Q: How can a small helical binder grip a surface where aromatic and aliphatic side chains lie among charged ones? It has to cover the greasy parts without stranding the charges. The target here is a nitroreductase from Actinomycetes.

Target sequence: MPRSLDDATLTGLVADATAAPSMHNAQPWQFRYTRAGHTLTLLADLDRALPEEDPATRALHVGCGAALLNLRVSAAHHGLEAVTTLLPEPSAPAVLASVRLGVRAVARPAHENEARGGGEARGGGEATAEDEARAGGEARGEGEAPTGSEAPTGGALTENEALAALHPAIEQRHTSRYPFDDALVPEDVRALLVAAARAEGADFSFLASPHLETVLGLIRDAEGYDRGDPGREAEQHRWTRDTKTEAPVDGIPDYAFGPRDAHEQATTRDFVGTGVLPGRARVPFEKRPQLALLTTSSDHSVDWLRAGQALERVLLLATLHGVSTSFSTQPIEWPDLRWVLRDPVFGSGHAQMIIRLGYGPTAPRTPRRPTNQVLTIEP

Starting binder: SREEFMRKYLRKYVKALIEQEQKELGLPPTDPAFIAQVKVNFQELLDQAVKDGFADHVPMLEEAFAELM

Predicted starting complex, target first:
């Protein structure tokens, strides 16, 4: 039976994948589809690495993990089974993931319209990916179908259904560098975001006082720390785009930086990025930002990919709930600052991203490279 | 300097630990039960710093704790 994807579907999957955020919008990914194996391979594009700000390529892996989550969402939306293997070639660490794509024979609507029988497979695809075991007392073991513990099927989505439900958010999700209003993200939404990260093997926790104020100070002071490093400043400038002269497909366009904080609080003005552009408007930002920290229990390249998947799952779910987000990597990219980001009492693990959440106006989109620049199809 | 920057934030970090424990326990800072519990939590913090590969932060954390307690 036909197991290969047509080019239009494959292009759609990769277009969805590449809508993911990345540091400086560098889009540090390449995709290779092998028809014979029905496999879409995600590779690090090291020509788009950030050797000054991200020398270990941690942020590159996080961005690629976000693209990988979008790919899984897109596959679920198209009714495809996606079997993901992270870092499948230990001798080729730039090969970040392989995704075997197939059409699962799920209950056929046309067959069931007229036929009464027909054995239908209920539920999503057969996920057989081997999970890296998490250490943890009461944490459930990895398992695609935990035996008899949870949930009536009538109220719960399968994993494929949960992923497919995120698909509309892929086009809607944008980093917002605008002021947010004072409305708090409701506790039930917060709990959903925490669960979304956990589903991808990471932890997502909201920062509270008194530690919140320490982190806000760190974000603000990290900008000054970067300004003392001319290599980092030059790298940031390399990825800034002046749209008066061309239509960029990467980097951060001048219109995407948003306004500056009228009160000159660095944490709200440049929360996600660097580079103060002349002529940005000054407006008041929220006095008390809502921040969350994404963490992983270990700090290896596989954990960075998991963190990226968790980040994107959180961002897509937040988008569906009308929550605006932006994020910062600056304190994380300075090892001396990174450890302090965790809550000293309740925190654990390794910080992978700081997320600012709230409610604000629709932010402008950042550009993406055309799919033909990021996808290679092989026999 | 980087050392002064780190002392600043490691001190704030220890202060946040102490204040969070005060909030959780609801005890005055001179209460022996508060002091005992904060010392336990501070030792756990030091152990975690070593486990996470930040053993070189331990002297500054200890200095800050002694100053703040």

A: The structures and binding changes discussed here all come from prediction, not measurement. The binder has 69 residues, so every residue numbered above 200 is the target's. Helix 1 reaches from the target's Tyr225, past Asp221, to Pro210 and Phe346, while helices 2 and 3 gather around Trp339.

Q: What does the first step, D52T, do?

A: Asp52, in helix 2, rests against Trp339, hydrogen-bonds to it and forms a salt bridge with Arg342. Predicted binding is unchanged, so the starting design remains the current lead. Threonine keeps only the hydrogen bond, suggesting that the salt bridge adds little.

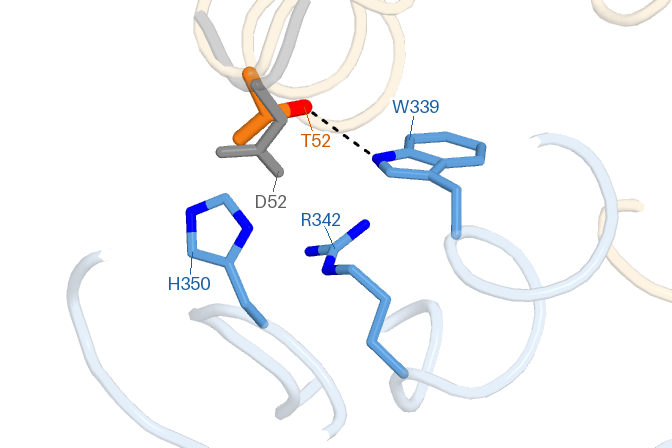
D52T is shown near target Trp339 and Arg342, with the old side chain gray, the new one orange and target residues blue. In every panel, a dashed line is a polar contact in that particular model; the text follows the consensus of the predictions, so the two can differ.

Q: And K12Y, in helix 1?

A: Lys12 only grazes Thr214. The mutation leaves predicted binding about the same and is set aside. Tyrosine also just brushes Thr214, so its ring apparently finds little to cover.

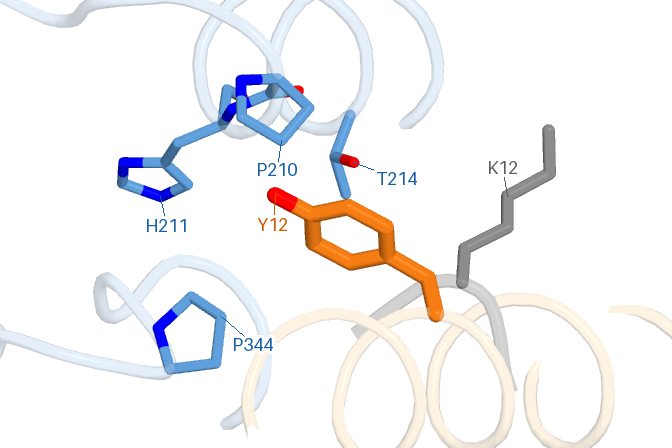
K12Y is shown near target Pro210, His211 and Thr214.

Q: What about Y9Q, a turn earlier?

A: Tyr9 lies against Gly217, Leu218 and Asp221, hydrogen-bonding to Asp221 and the Gly217 backbone. Predicted binding is improved, and this becomes the current lead. Glutamine keeps the Leu218 contact and the bond to Asp221, while binder Lys12 gains a salt bridge to that aspartate. The slimmer side chain may let polar groups settle better around the charge.

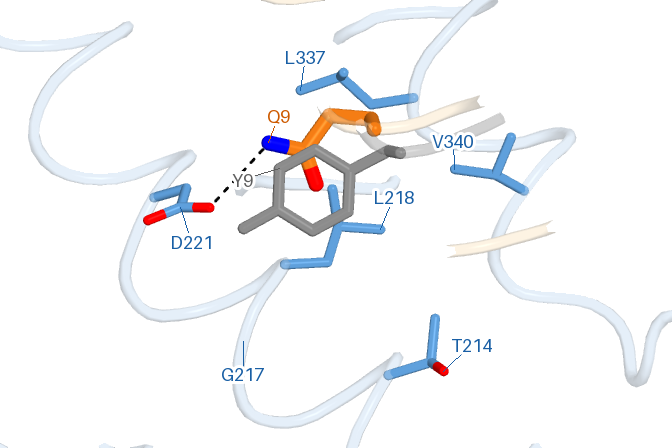
Y9Q is shown with target Gly217, Leu218 and Asp221.

Q: How does H57F fare, in helix 3?

A: His57 touches Asp336 and Trp339. The mutation is predicted to boost binding and is carried forward. Phenylalanine has the same neighbors, but its less polar ring probably suits the tryptophan better.

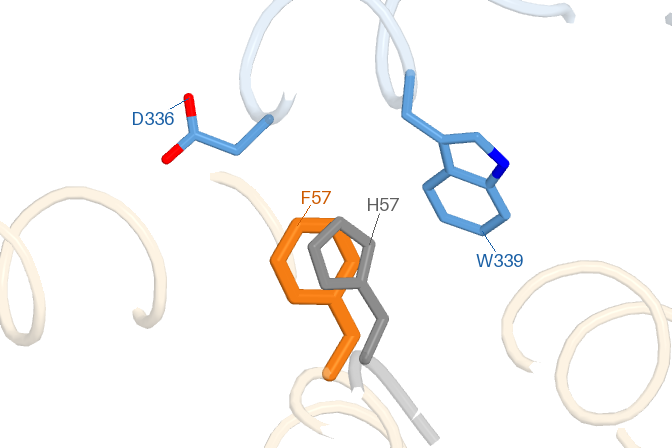
H57F is shown beside target Asp336 and Trp339.

Q: With Phe57 in place, what does Q9Y do?

A: Gln9 touches Leu218 and hydrogen-bonds to Asp221. Predicted binding is weaker with tyrosine, so glutamine stays. The ring regains its earlier contacts, but binder Phe5 loses Asp221 and Leu337, and Met6 loses Leu337. Its bulk may come at its neighbors' expense.

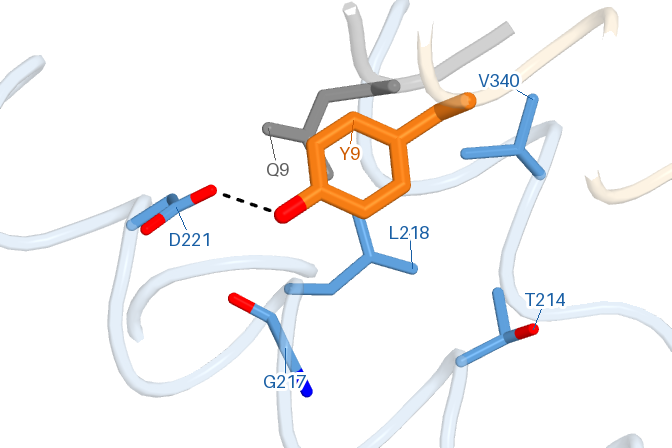
Q9Y is shown with target Gly217, Leu218 and Asp221.

Q: What happens when F5Y adds a hydroxyl?

A: Phe5, in helix 1, nestles against Asp221, Tyr225 and Leu337. Predicted binding is reduced, and Phe5 is retained. Tyrosine hydrogen-bonds to Asp221 but leaves Tyr225, while binder Lys8 and Gln9 lose their bonds to Asp221. The hydroxyl seems to compete for a carboxylate that already has partners.

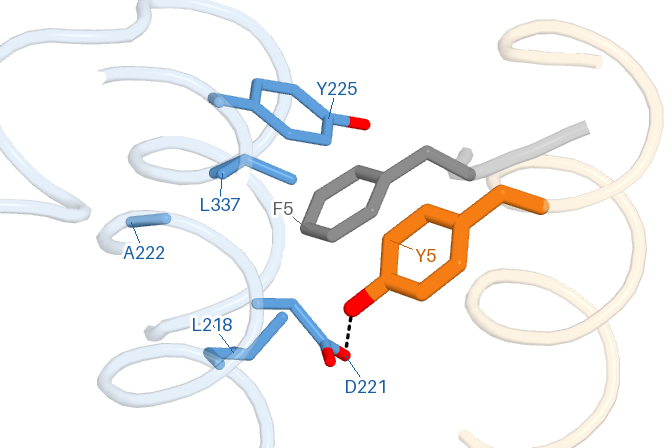
F5Y is shown among target Asp221, Tyr225 and Leu337.

Q: What about the pair Y13M+F57L?

A: Tyr13, in helix 1, contacts Trp339, Val340, Arg342 and Pro344 and hydrogen-bonds to the Arg342 backbone. Phe57 meets Asp336 and Trp339. Predicted binding is unchanged, and neither mutation is kept. Met13 covers the same residues without the hydrogen bond, Leu57 touches only Trp339, and binder Leu45 gains Pro344. The two mutations could be individually neutral or could offset each other.

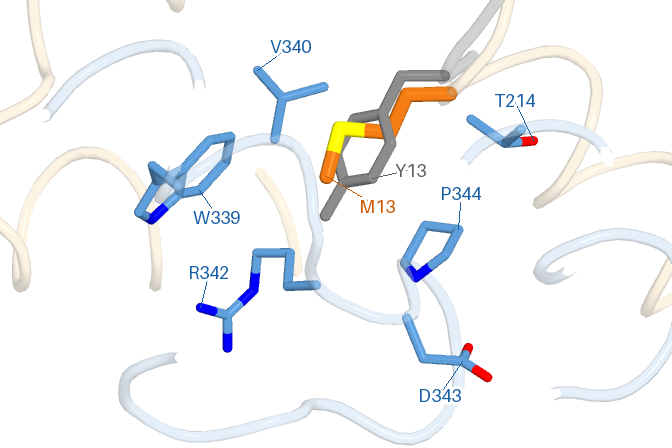
Y13M is shown with target Trp339, Val340, Arg342 and Pro344.

Q: And F57L alone?

A: The current lead still has Phe57 against Asp336 and Trp339. Leucine is predicted to diminish binding and is dropped. It keeps Trp339 but loses Asp336, and probably covers this surface less well than a flat ring. That implies Met13 compensates in the pair, though Y13M is not examined alone.

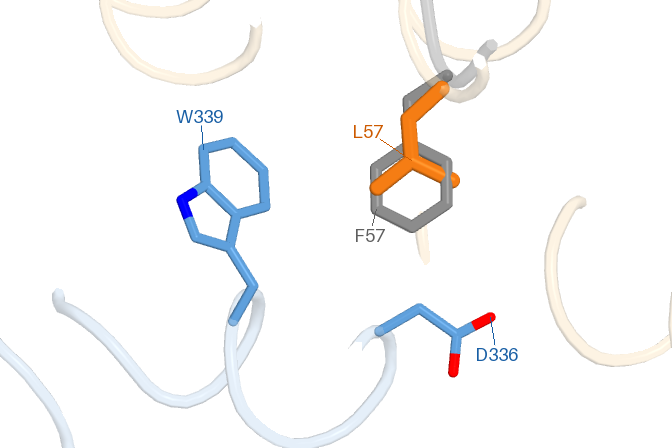
F57L is shown beside target Asp336 and Trp339.

Q: What does R2M do at the start of helix 1?

A: Arg2 leans on Tyr225 and hydrogen-bonds to it. Predicted binding holds steady, and arginine stays. Methionine touches Tyr225 and Trp334, perhaps trading the hydrogen bond for nonpolar contact of similar worth.

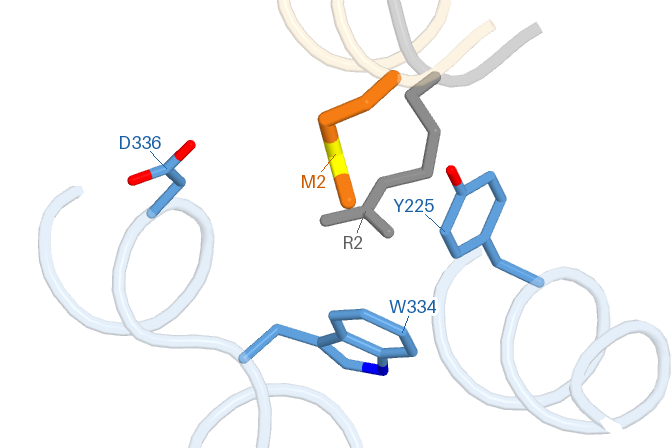
R2M is shown near target Tyr225 and Trp334.

Q: Farther along that helix, how does A16T+E21L turn out?

A: Ala16 touches Pro210, and Glu21 scarcely reaches Val345. Predicted binding is stronger, so both mutations join the current lead. Thr16 contacts Pro210, His211 and Pro344 and hydrogen-bonds to Thr214, while Leu21 settles against Val345. Threonine plausibly fills a small, partly polar gap and leucine offers a nonpolar partner, but their shares cannot be separated.

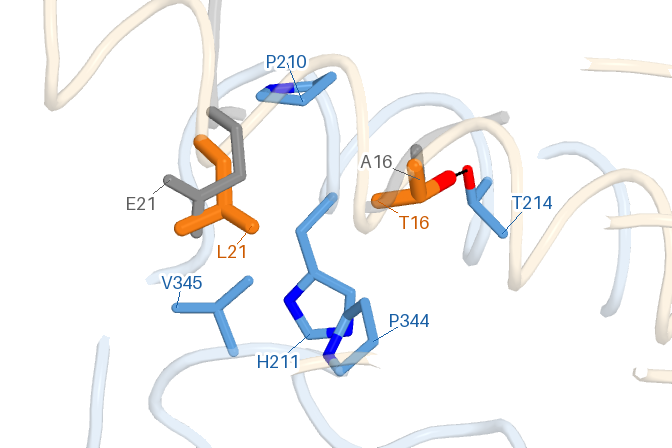
A16T+E21L is shown with target Pro210, His211, Thr214, Pro344 and Val345.

Q: What comes of removing a charge with K23Q?

A: Lys23, late in helix 1, hydrogen-bonds to the Ser209 backbone. There is no appreciable change in predicted binding, and lysine remains. Glutamine makes the same bond, so the charge appears dispensable.

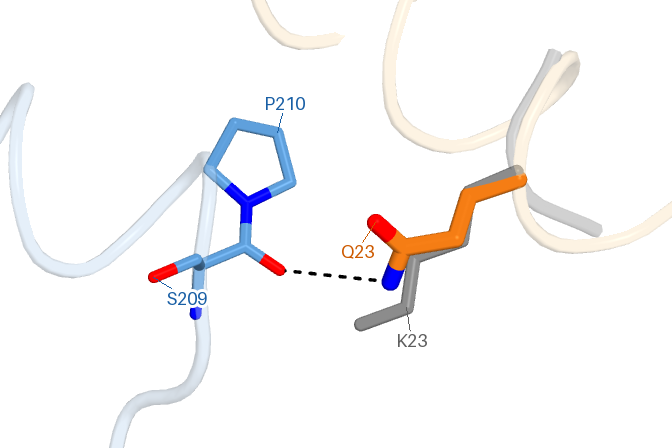
K23Q is shown near target Ser209 and Pro210.

Q: And L17M, in the same helix?

A: Leu17 sits against Pro344. Predicted binding is unchanged, leaving the current lead as it is. Methionine reaches Val345 as well, but the cost of ordering a more flexible chain may cancel that gain.

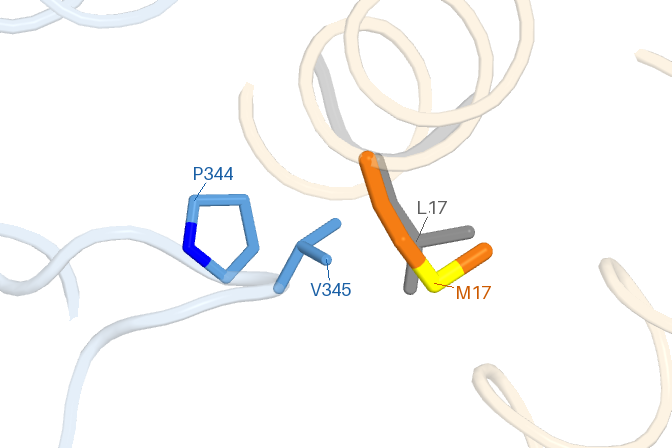
L17M is shown beside target Pro344 and Val345.

Q: What about N41T, in helix 2?

A: Asn41 just skims Val345. Predicted binding stays level, and the mutation is not adopted. Thr41 and binder Leu17 both come to rest on Val345, which suggests that further contact there is worth little.

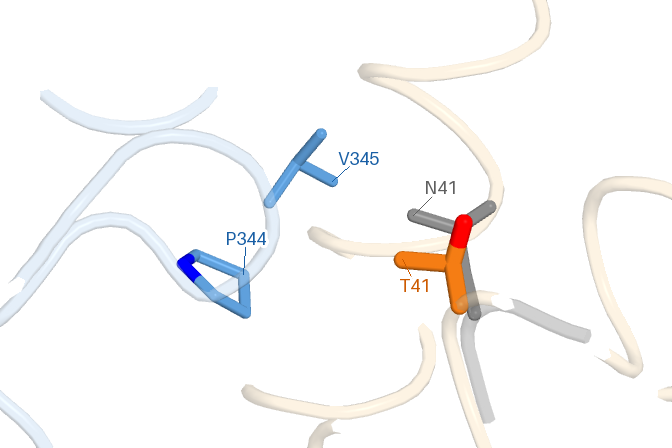
N41T is shown near target Pro344 and Val345.

Q: How does the step F5W+F54N go?

A: Phe5 contacts Asp221, Tyr225 and Leu337, while Phe54, in the loop after helix 2, covers Pro335, Asp336 and Trp339. Predicted binding is reduced, so both phenylalanines stay. Trp5 loses Asp221, Asn54 hardly reaches Trp339, and binder Lys8 loses its salt bridge. Crowding at position 5, lost nonpolar cover at 54, or both could be responsible.

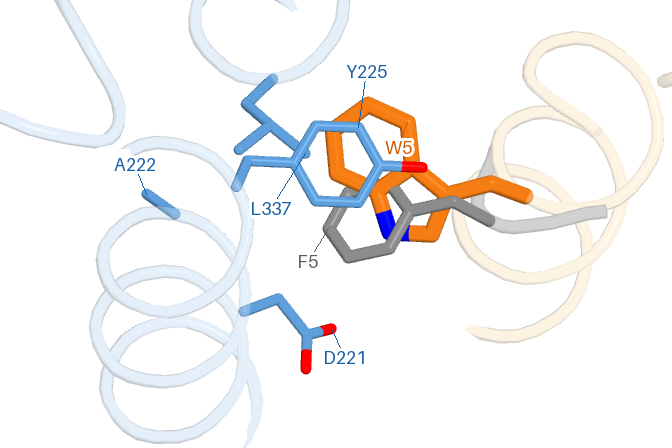
F5W is shown among target Asp221, Tyr225 and Leu337.

Q: And F57R, which puts a positive charge near Asp336?

A: Phe57 lies against that aspartate and Trp339. Predicted binding is far weaker, and the mutation is discarded. Arginine forms a salt bridge with Asp336 but gives up Trp339, while binder Phe54 loses Pro335 and Met6 loses Leu337. An ion pair competing with water probably cannot repay the lost nonpolar contact.

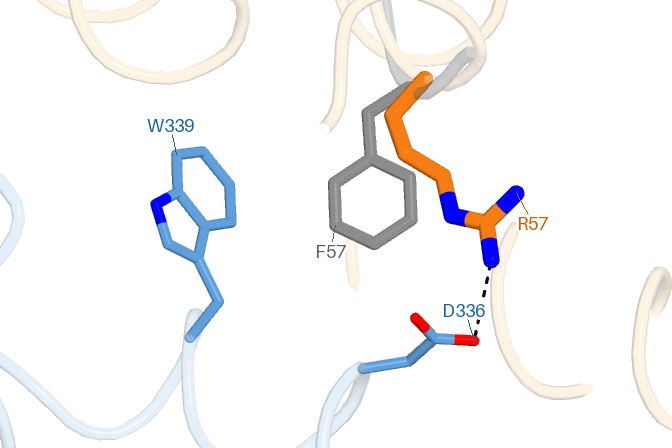
F57R is shown beside target Asp336 and Trp339.

Q: Which design is best overall?

A: The one carrying Y9Q+A16T+E21L+H57F. Its predicted binding is far stronger than the starting design's, and its interface is modelled with confidence.

Final binder: SREEFMRKQLRKYVKTLIEQLQKELGLPPTDPAFIAQVKVNFQELLDQAVKDGFADFVPMLEEAFAELM

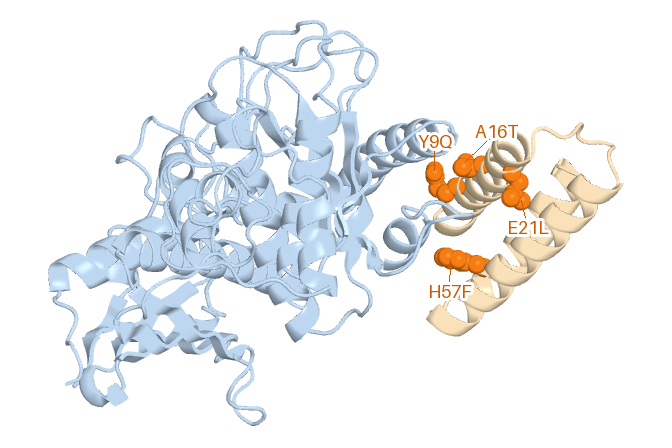
The final complex is shown with the target pale blue, the binder pale orange and the side chains that differ from the start as orange spheres.

Q: So what does this target want from a binder?

A: The predictions favor nonpolar cover around the target's Trp339, supplied by binder Tyr13, Leu45, Ala49, Phe54 and Phe57. At position 57, phenylalanine is preferred to histidine, to leucine as a lone change and especially to arginine. Position 13 may accept methionine.

Around the target's Asp221, they favor phenylalanine at 5 and glutamine at 9, with Lys8 and Lys12 pairing with the charge. Toward Pro210 and Val345, they favor a small hydroxyl-bearing residue at 16 together with an aliphatic one at 21. Positions 2, 12, 17, 23, 41 and 52 each tolerate the one alternative examined, without gain.

The predictions argue against tyrosine at 5 or 9, against combining Trp5 with Asn54, and above all against exchanging the ring at 57 for a salt bridge.